# Design review: an antibody Fv against a DUF2789 domain-containing protein

This site on a DUF2789 domain-containing protein from Gammaproteobacteria posed a mixed chemical problem. A helix placed phenylalanines beside acidic residues, while the flanking loops offered histidines, amides and exposed backbone. A binder had to cover the nonpolar surface while satisfying the polar groups that it shielded from water.

Target sequence: METFNHNLSNLFSQLGLNNSQSFIESFLCEHHLEQNETLTEASFWQPAQKRFLKESQEQDADWSEVIDQLDTLLRK

Starting Fv: VH: QVQLVQSGAEVKKPGASVKVSCKAFGYSFTRNAIHWVRQAPGQGLEWVGWISTRKDKTNYAQKFQGRVTMTRDTSISTAYMELSRLRSDDTAVYYCARLIVNQVDNVIWGQGTMVTVSS VL: DIQMTQSPSSVSASVGDRVTIACRASESINNQLNWYQQRPGKAPQLLIYAASNLASGVPSRFSGSGSGTDFTLTINSLQPEDFATYYCQQLYDAPYTFGGGTKLEIK

Modelled complex:
């Protein structure tokens, strides 16, 4: 069985953020996407983070799934 | 324009409580958390905590745990910080701020509220 | 808690000088560091975010550098309006602690 490394913690690490569960929970409380906002265009991403998210969502199905999870969580 | 407007100065006696308000203008209040930061006269900045304006979840610095309560009223885009059992070393300017954890441009600070605690 | 150590605590300089202010974190914070300017009697204002990015409207004489634990704010060719107190803040992990400040005074 291959080790799966595509999860929310690893996504935050790839974005250069703290990837602890407590920080991720804080981030989800501190940021919210409105119904008409696009995750990858949100103003709270740094330019390099936007580029990573857009490219990964388009080019990597495993990252796309995790990015969709993040999208859902930021709207709750 | 985007801004945070705080309530006016307060003078309190030791043992009392104070509640400072912070009203947001020009942006969607529930989009970002509100942080509270204080500054004693002649001293540096001290982080007090934050409140999620959408989820009503809070995170307080340990020093203030048990004495601070942060709340919000989303219908009027207003956050509140209440500090109880005041003592003289709580004398400070209290700021609310939209501090972006991921360090996005557009950090916004309120104008500050002076709280003076004296007998 | 992540401690932020800022140095020097004060510096005296003349208009036109180059000033460097240091900030050190007790553990790695990647690039999650802001710099603020605070003039007497005013709220802090953002200068630099994510260690090296100029905030909107900030003059290019300000620059930030560093990652991990060691960070630097540099002010080239000081202007009269730059005499203020400067703070760093880490935003990597709560509590989101500040450095002790650096007071920049006119010589």
């Amino acid at each position: 069985m291959e080790t799966f490394n595509h999860n929310l913690s690893n996504l935050f690490s790839q974005l250069g953020l703290n990837n602890s569960q407590s920080f991720i929970e804080s981030f989800l409380c501190e940021h919210h996407l409105e119904q008409n906002e696009t995750l990858t265009e949100a103003s709270f991403w740094q330019p390099a983070q936007k580029r990573f998210l857009k490219e990964s969502q388009e080019q990597d199905a495993d990252w796309s799934e995790v990015i969709d999870q993040l999208d859902t969580l930021l709207r709750k | 324009q985007v801004q945070l407007v705080q309530s006016g100065a307060e003078v309190k006696k030791p043992g009392a409580s104070v509640k400072v308000s912070c009203k947001a203008f020009g942006y969607s209040f529930t989009r970002n958390a509100i942080h509270w930061v204080r500054q004693a006269p002649g001293q540096g900045l001290e982080w007090v905590g934050w409140i999620s304006t959408r989820k009503d979840k809070t995170n307080y610095a340990q020093k203030f745990q048990g004495r601070v309560t942060m709340t919000r009223d989303t219908s009027i885009s207003t956050a509140y910080m209440e500090l109880s059992r005041l003592r003289s070393d709580d004398t400070a300017v209290y700021y609310c701020a939209r501090l972006i954890v991921n360090q996005v441009d557009n950090v916004i600070w309120g104008q500050g509220t002076m709280v003076t605690v004296s007998s | 808690d992540i401690q932020m150590t800022q140095s020097p605590s004060s510096v005296s300089a003349s208009v036109g000088d180059r000033v460097t202010i240091a900030c050190r974190a007790s553990e790695s914070i990647n690039n999650q560091l802001n710099w603020y300017q605070q003039r007497p009697g005013k709220a802090p204002q953002l200068l630099i975010y994510a260690a090296s990015n100029l905030a909107s409207g900030v003059p290019s004489r300000f620059s930030g550098s560093g990652s991990g634990t060691d960070f630097t704010l540099t002010i080239n060719s000081l202007q009269p309006e730059d005499f203020a107190t400067y703070y760093c803040q880490q935003l990597y992990d709560a509590p989101y602690t500040f450095g002790g400040g650096t007071k920049l005074e006119i010589k």

All structures and binding effects described here were computed, and none was measured. Numbering is sequential along each chain. Binder residues carry a VH or VL label, and unlabelled residues belong to the target. Each candidate was made from, and compared with, the baseline, meaning the best design up to that point.

## CDR-L3 and the loops flanking the target helix

With VL Y92T, the Fv was predicted to bind less strongly. The CDR-L3 tyrosine had rested against target N18 and hydrogen-bonded to it through its own backbone. The candidate could not be placed reliably, but threonine may have been too small to replace the ring's surface.

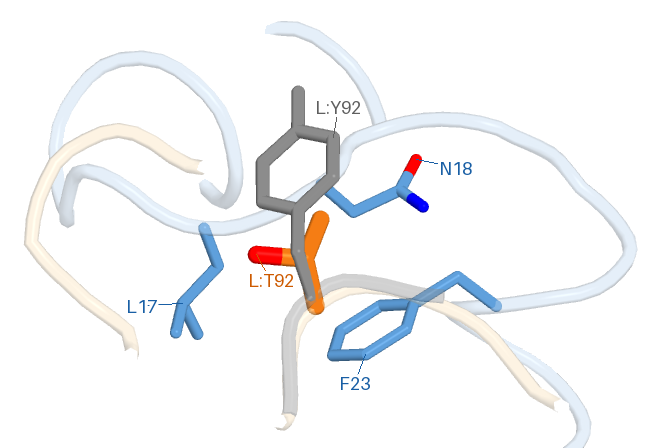
VL Y92T is overlaid on the baseline pose, with the old side chain gray, the new one orange and target L17, N18 and F23 blue. Dashes in these pictures mark polar contacts in a single prediction; a bond that most other predictions lack is treated as absent in the text.

The next replacement was VH I100R, and the computed verdict was destabilizing. In CDR-H3, isoleucine had lain against target H31. No dependable arrangement emerged with arginine, whose long, charged side chain was perhaps hard to accommodate there.

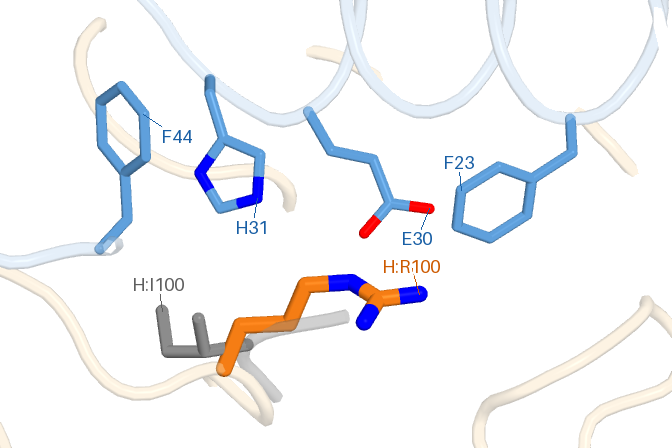
VH I100R is superposed on the baseline pose beside target F23, E30, H31 and F44.

Modelling suggested that VH R31G and VH Q103S together tightened binding, and both were carried forward. VH position 31 traded a salt bridge with E37 for a hydrogen bond between its backbone and that of H32. VH Q103 had lacked a consistent partner, whereas the serine's backbone bonded to Q46, and VH I100 gained contact with F44. Smaller side chains may have let the loops approach more closely, although this candidate could not separate the two contributions.

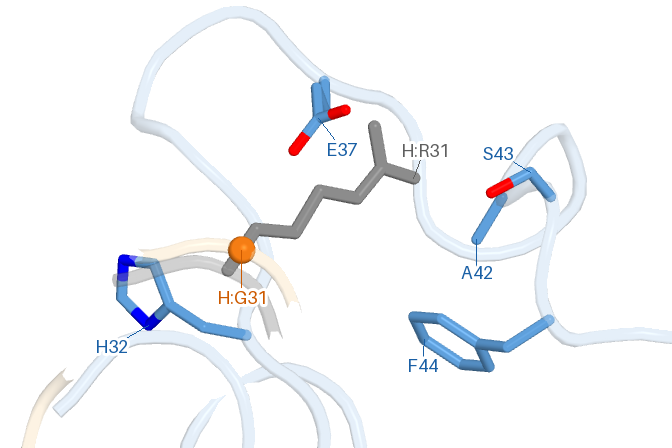
VH R31G is shown with target H32, E37, A42, S43 and F44.

The complex bearing VH N102D was predicted to be far looser than the baseline. Asparagine had touched L17 and hydrogen-bonded to Q46, Q49 and the F44 backbone. The candidate's placement was uncertain, but aspartate lacks the amide's hydrogen-bond donor and would probably have buried an unpaired charge.

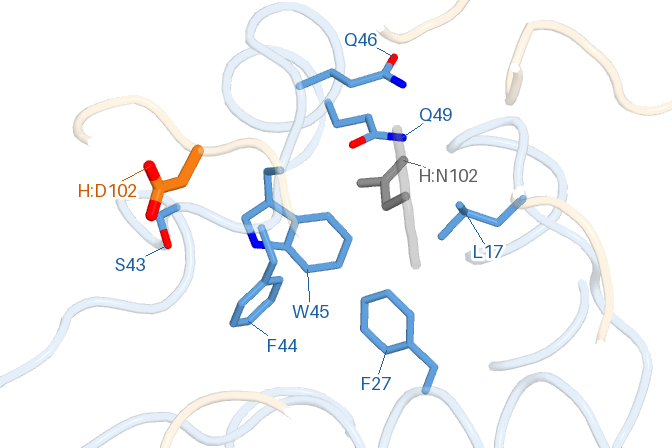
VH N102D is laid onto the baseline pose among target L17, F27, S43, F44, W45, Q46 and Q49.

## The aromatic positions in CDR-L3 and CDR-H2

Given VL Y92F, the Fv was expected to bind about as strongly, and the baseline kept tyrosine. Either ring lay against L17 and N18 and preserved the backbone bond to N18, suggesting that the hydroxyl mattered little. A hydrogen bond from VH W50 to E30 disappeared without evident cost.

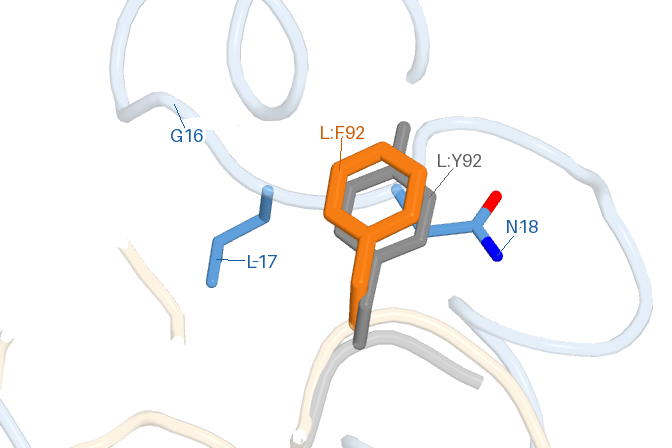
VL Y92F appears beside target G16, L17 and N18.

For VH W50Y, the predicted verdict was neutral, so tryptophan stayed. It had covered S26, C29 and E30 on the helix and hydrogen-bonded to E30. Tyrosine bonded to S26 and E30 and still leaned on E30, while VH V101 gained contact with F27. These gains plausibly offset the smaller ring.

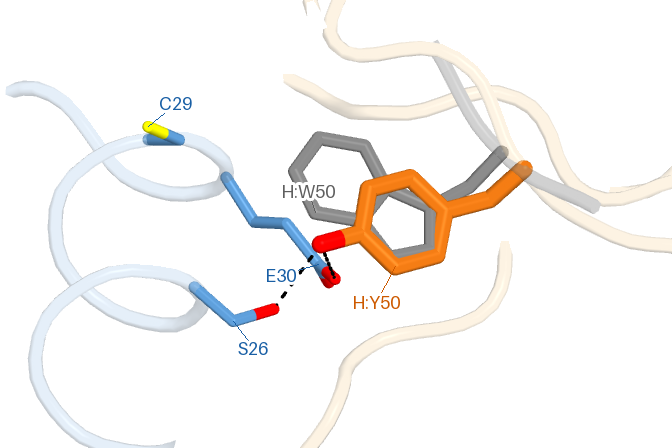
VH W50Y faces target S26, C29 and E30.

## CDR-H3 between the helix and the F44 loop

The calculations indicated that VH S103R greatly loosened binding. Serine had bonded to Q46 through its backbone, and no convincing complex was obtained with arginine. Added bulk or charge may have prevented that close backbone approach.

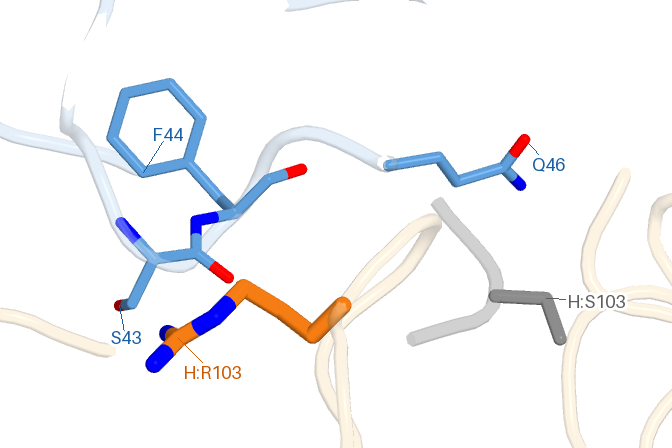
VH S103R is overlaid on the baseline pose near target S43, F44 and Q46.

A looser complex than the baseline was predicted for VH V101R. Valine had sat against F23 and E30, whereas the arginine candidate had no reliable binding geometry. Despite the nearby glutamate, this partly aromatic surface seemed poorly suited to a long, charged group.

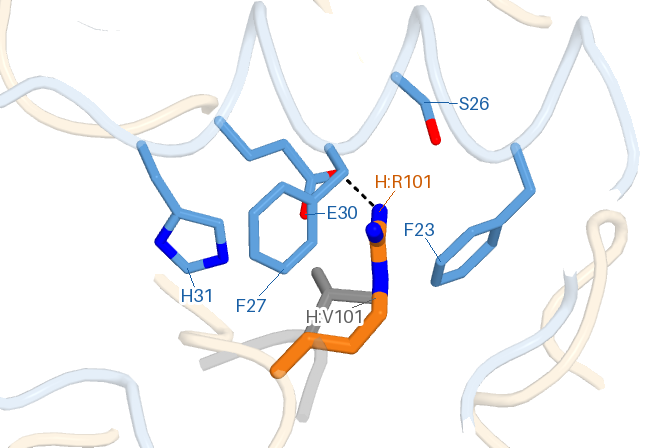
VH V101R is drawn with target F23, S26, F27, E30 and H31.

With VH V101I, the Fv was predicted to bind far more strongly, and this became the baseline. Isoleucine retained F23 and E30 and also reached S26 and F27. Its extra carbon probably filled space along the helix, outweighing the loss of the VH W50 bond to E30 and the VH S52 contact with C29.

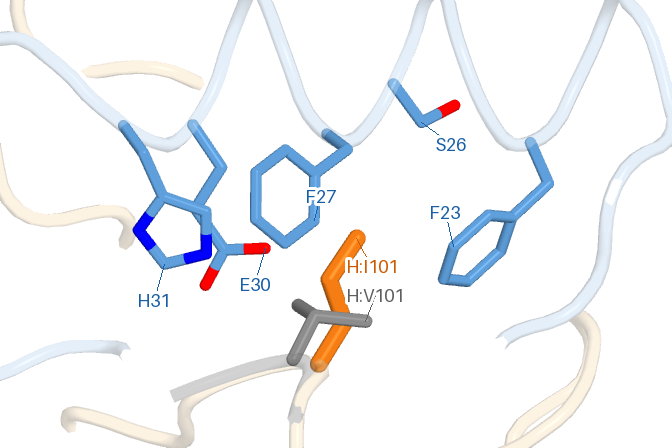
VH V101I sits among target F23, S26, F27, E30 and H31.

## CDR-H1 and the bases of CDR-H3 and CDR-L3

The reversion VH G31R was computed to destabilize binding. Glycine had only grazed E30, while arginine restored the E37 salt bridge and VH V104 gained contact with F44. These added contacts did not explain the result, though an exposed salt bridge often repays little of the cost of desolvating and ordering its partners.

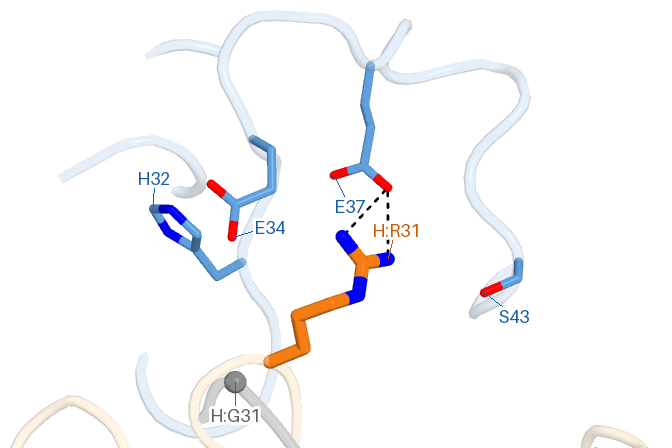
VH G31R is shown near target H32, E34, E37 and S43.

The modelled complex suggested that VH L99I with VL L91G loosened binding greatly. VH position 99 lost its marginal contact with E30, and VL position 91 remained at the fringe of F23. More tellingly, VH I101 lost its packing against F23, F27 and E30, although VH N102 gained packing against Q46 and VH S103 against F44. One or both leucines may have supported CDR-H3 in its position on the helix.

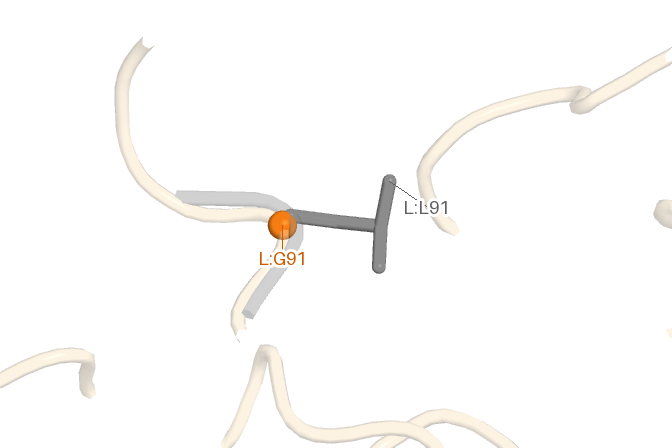
VL L91G is shown with no target residue near enough to draw.

The complex carrying VH A33Q was expected to be far looser than the baseline. Glutamine kept alanine's contact with E30 and added a hydrogen bond to S26, but VH W50 lost contact with S26 and VH I100 with H31. In this baseline, the larger residue apparently disturbed its neighbours.

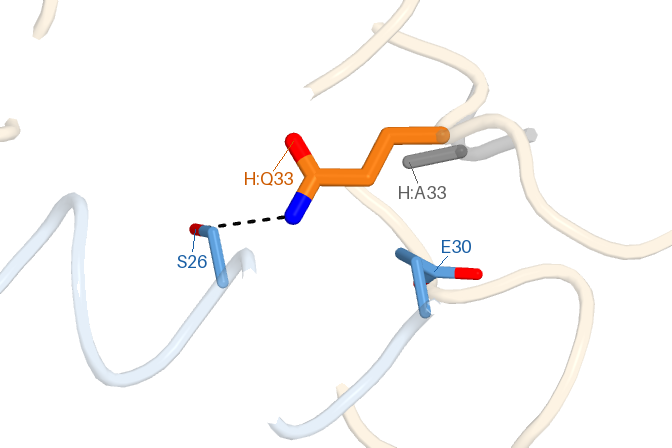
VH A33Q appears with target S26 and E30, with the earlier binder superposed on the new pose.

## CDR-H3 and CDR-H1 around target E30, H31 and F44

With VH V104H, the Fv was predicted to bind less strongly. Valine had rested against Q46, whereas histidine lay against F44, and VH S52 regained C29. A compact nonpolar group may have fitted this loop better than a polar ring.

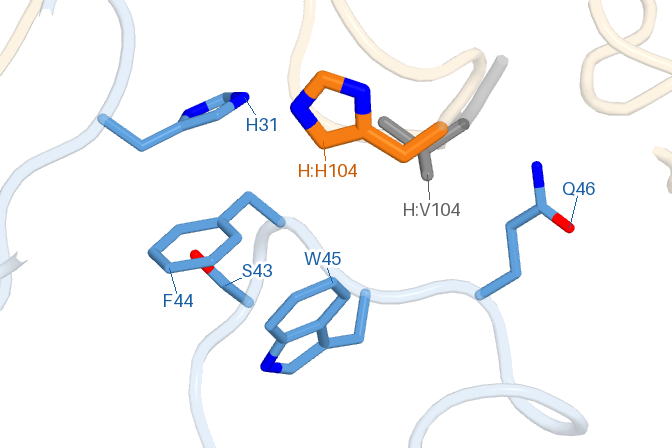
VH V104H is drawn beside target H31, S43, F44, W45 and Q46.

For VH I100S, the computed verdict was stabilizing, and the replacement joined the baseline. Nonpolar contact with H31 gave way to a hydrogen bond, while VH S52 gained contact with C29 and VH V104 with F44. The small hydroxyl side chain probably suited the histidine and left room for neighbours to settle.

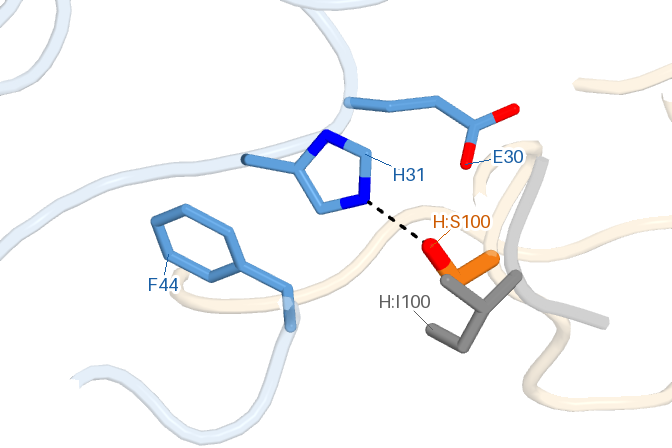
VH I100S lies near target E30, H31 and F44.

On this baseline, modelling indicated that VH G31R loosened binding. Glycine had merely brushed E30, H31 and H32, while arginine lay against E34 and paired with E37. Again the contacts did not account for the outcome, which may have reflected glycine's small size or backbone freedom.

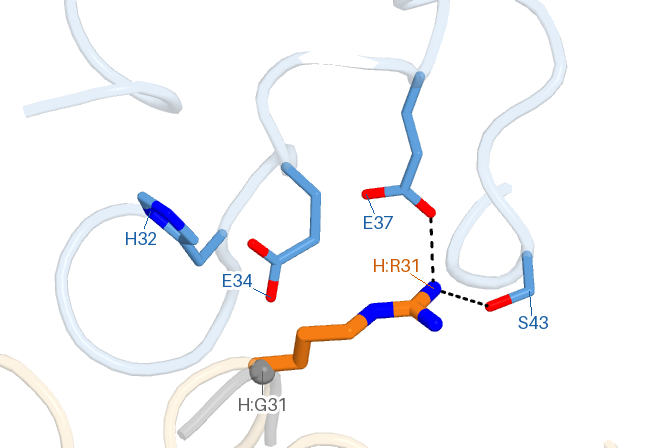
VH G31R appears alongside target H32, E34, E37 and S43.

The complex with VH S100P was predicted to be looser than the baseline. Proline gave up the hydrogen bond to H31 and only skimmed E30 and H31. The missing hydroxyl, a more constrained backbone, or both could have been responsible.

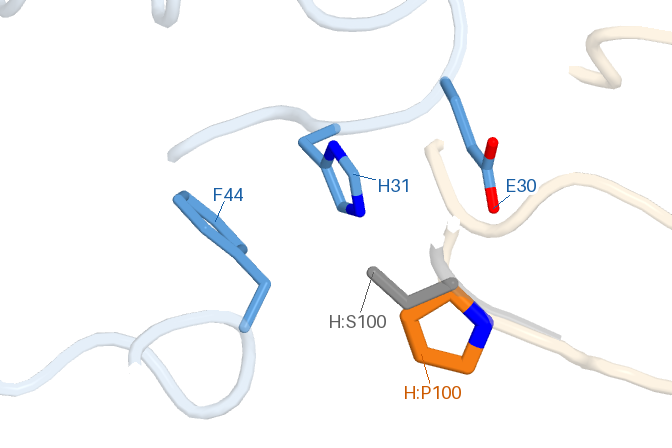
VH S100P is shown with target E30, H31 and F44.

When VH A33Q was applied to this baseline, the Fv was expected to bind about as strongly, and alanine was retained. Both residues contacted E30, though with glutamine VH S52 lost C29 and VH R54 lost its bond to H32. The two baselines that received this replacement differed only at VH position 100, so serine there may have left room that isoleucine had not.

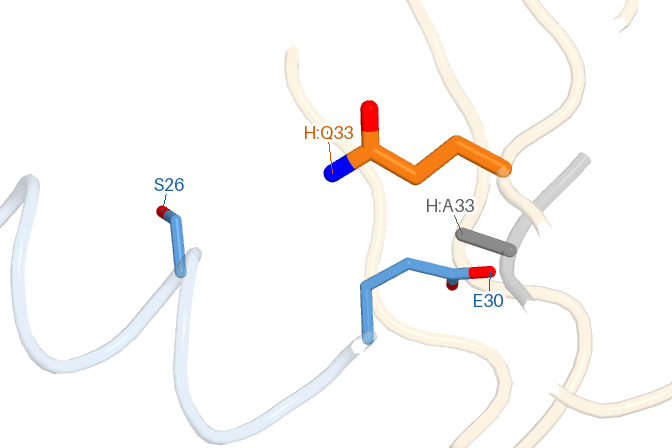
VH A33Q sits beside target S26 and E30.

## The whole interface

The best design carried VH R31G, VH I100S, VH V101I and VH Q103S, with VL unchanged. It was predicted to bind far more strongly than the starting Fv, and its interface was modelled with confidence.

Final Fv: VH: QVQLVQSGAEVKKPGASVKVSCKAFGYSFTGNAIHWVRQAPGQGLEWVGWISTRKDKTNYAQKFQGRVTMTRDTSISTAYMELSRLRSDDTAVYYCARLSINSVDNVIWGQGTMVTVSS VL: DIQMTQSPSSVSASVGDRVTIACRASESINNQLNWYQQRPGKAPQLLIYAASNLASGVPSRFSGSGSGTDFTLTINSLQPEDFATYYCQQLYDAPYTFGGGTKLEIK

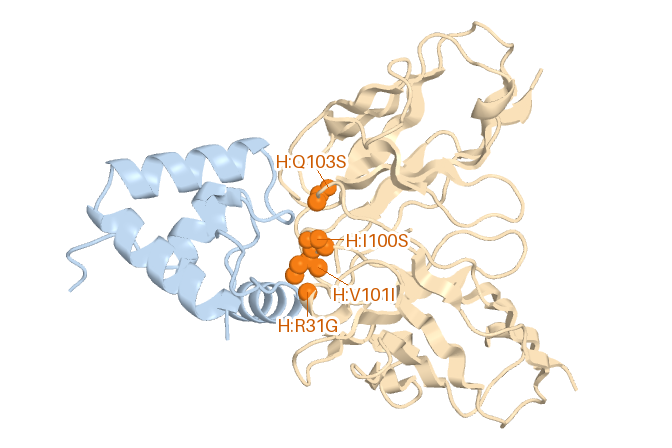
The final complex is shown with the target pale blue, the binder pale orange and the side chains that differ from the start as orange spheres.

The predictions favored an interface centred on CDR-H3: a small hydrogen-bonding residue at VH 100 for H31, isoleucine at VH 101 for F23 and F27, and a neutral amide at VH 102 for Q46, Q49 and the F44 backbone. Valine was preferred to histidine at VH 104. Serine was much preferred to arginine at VH 103, although its advantage over glutamine was never isolated.

Around that centre, they favored glycine at VH 31 and an aromatic ring at VL 92, and accepted tryptophan or tyrosine at VH 50. Alanine was the safer choice at VH 33, where tolerance of glutamine depended on VH 100. They argued against arginine at VH 31, 100, 101 or 103, even with target glutamates nearby, and against aspartate at VH 102, proline in place of VH S100, and the paired replacement of VH L99 and VL L91.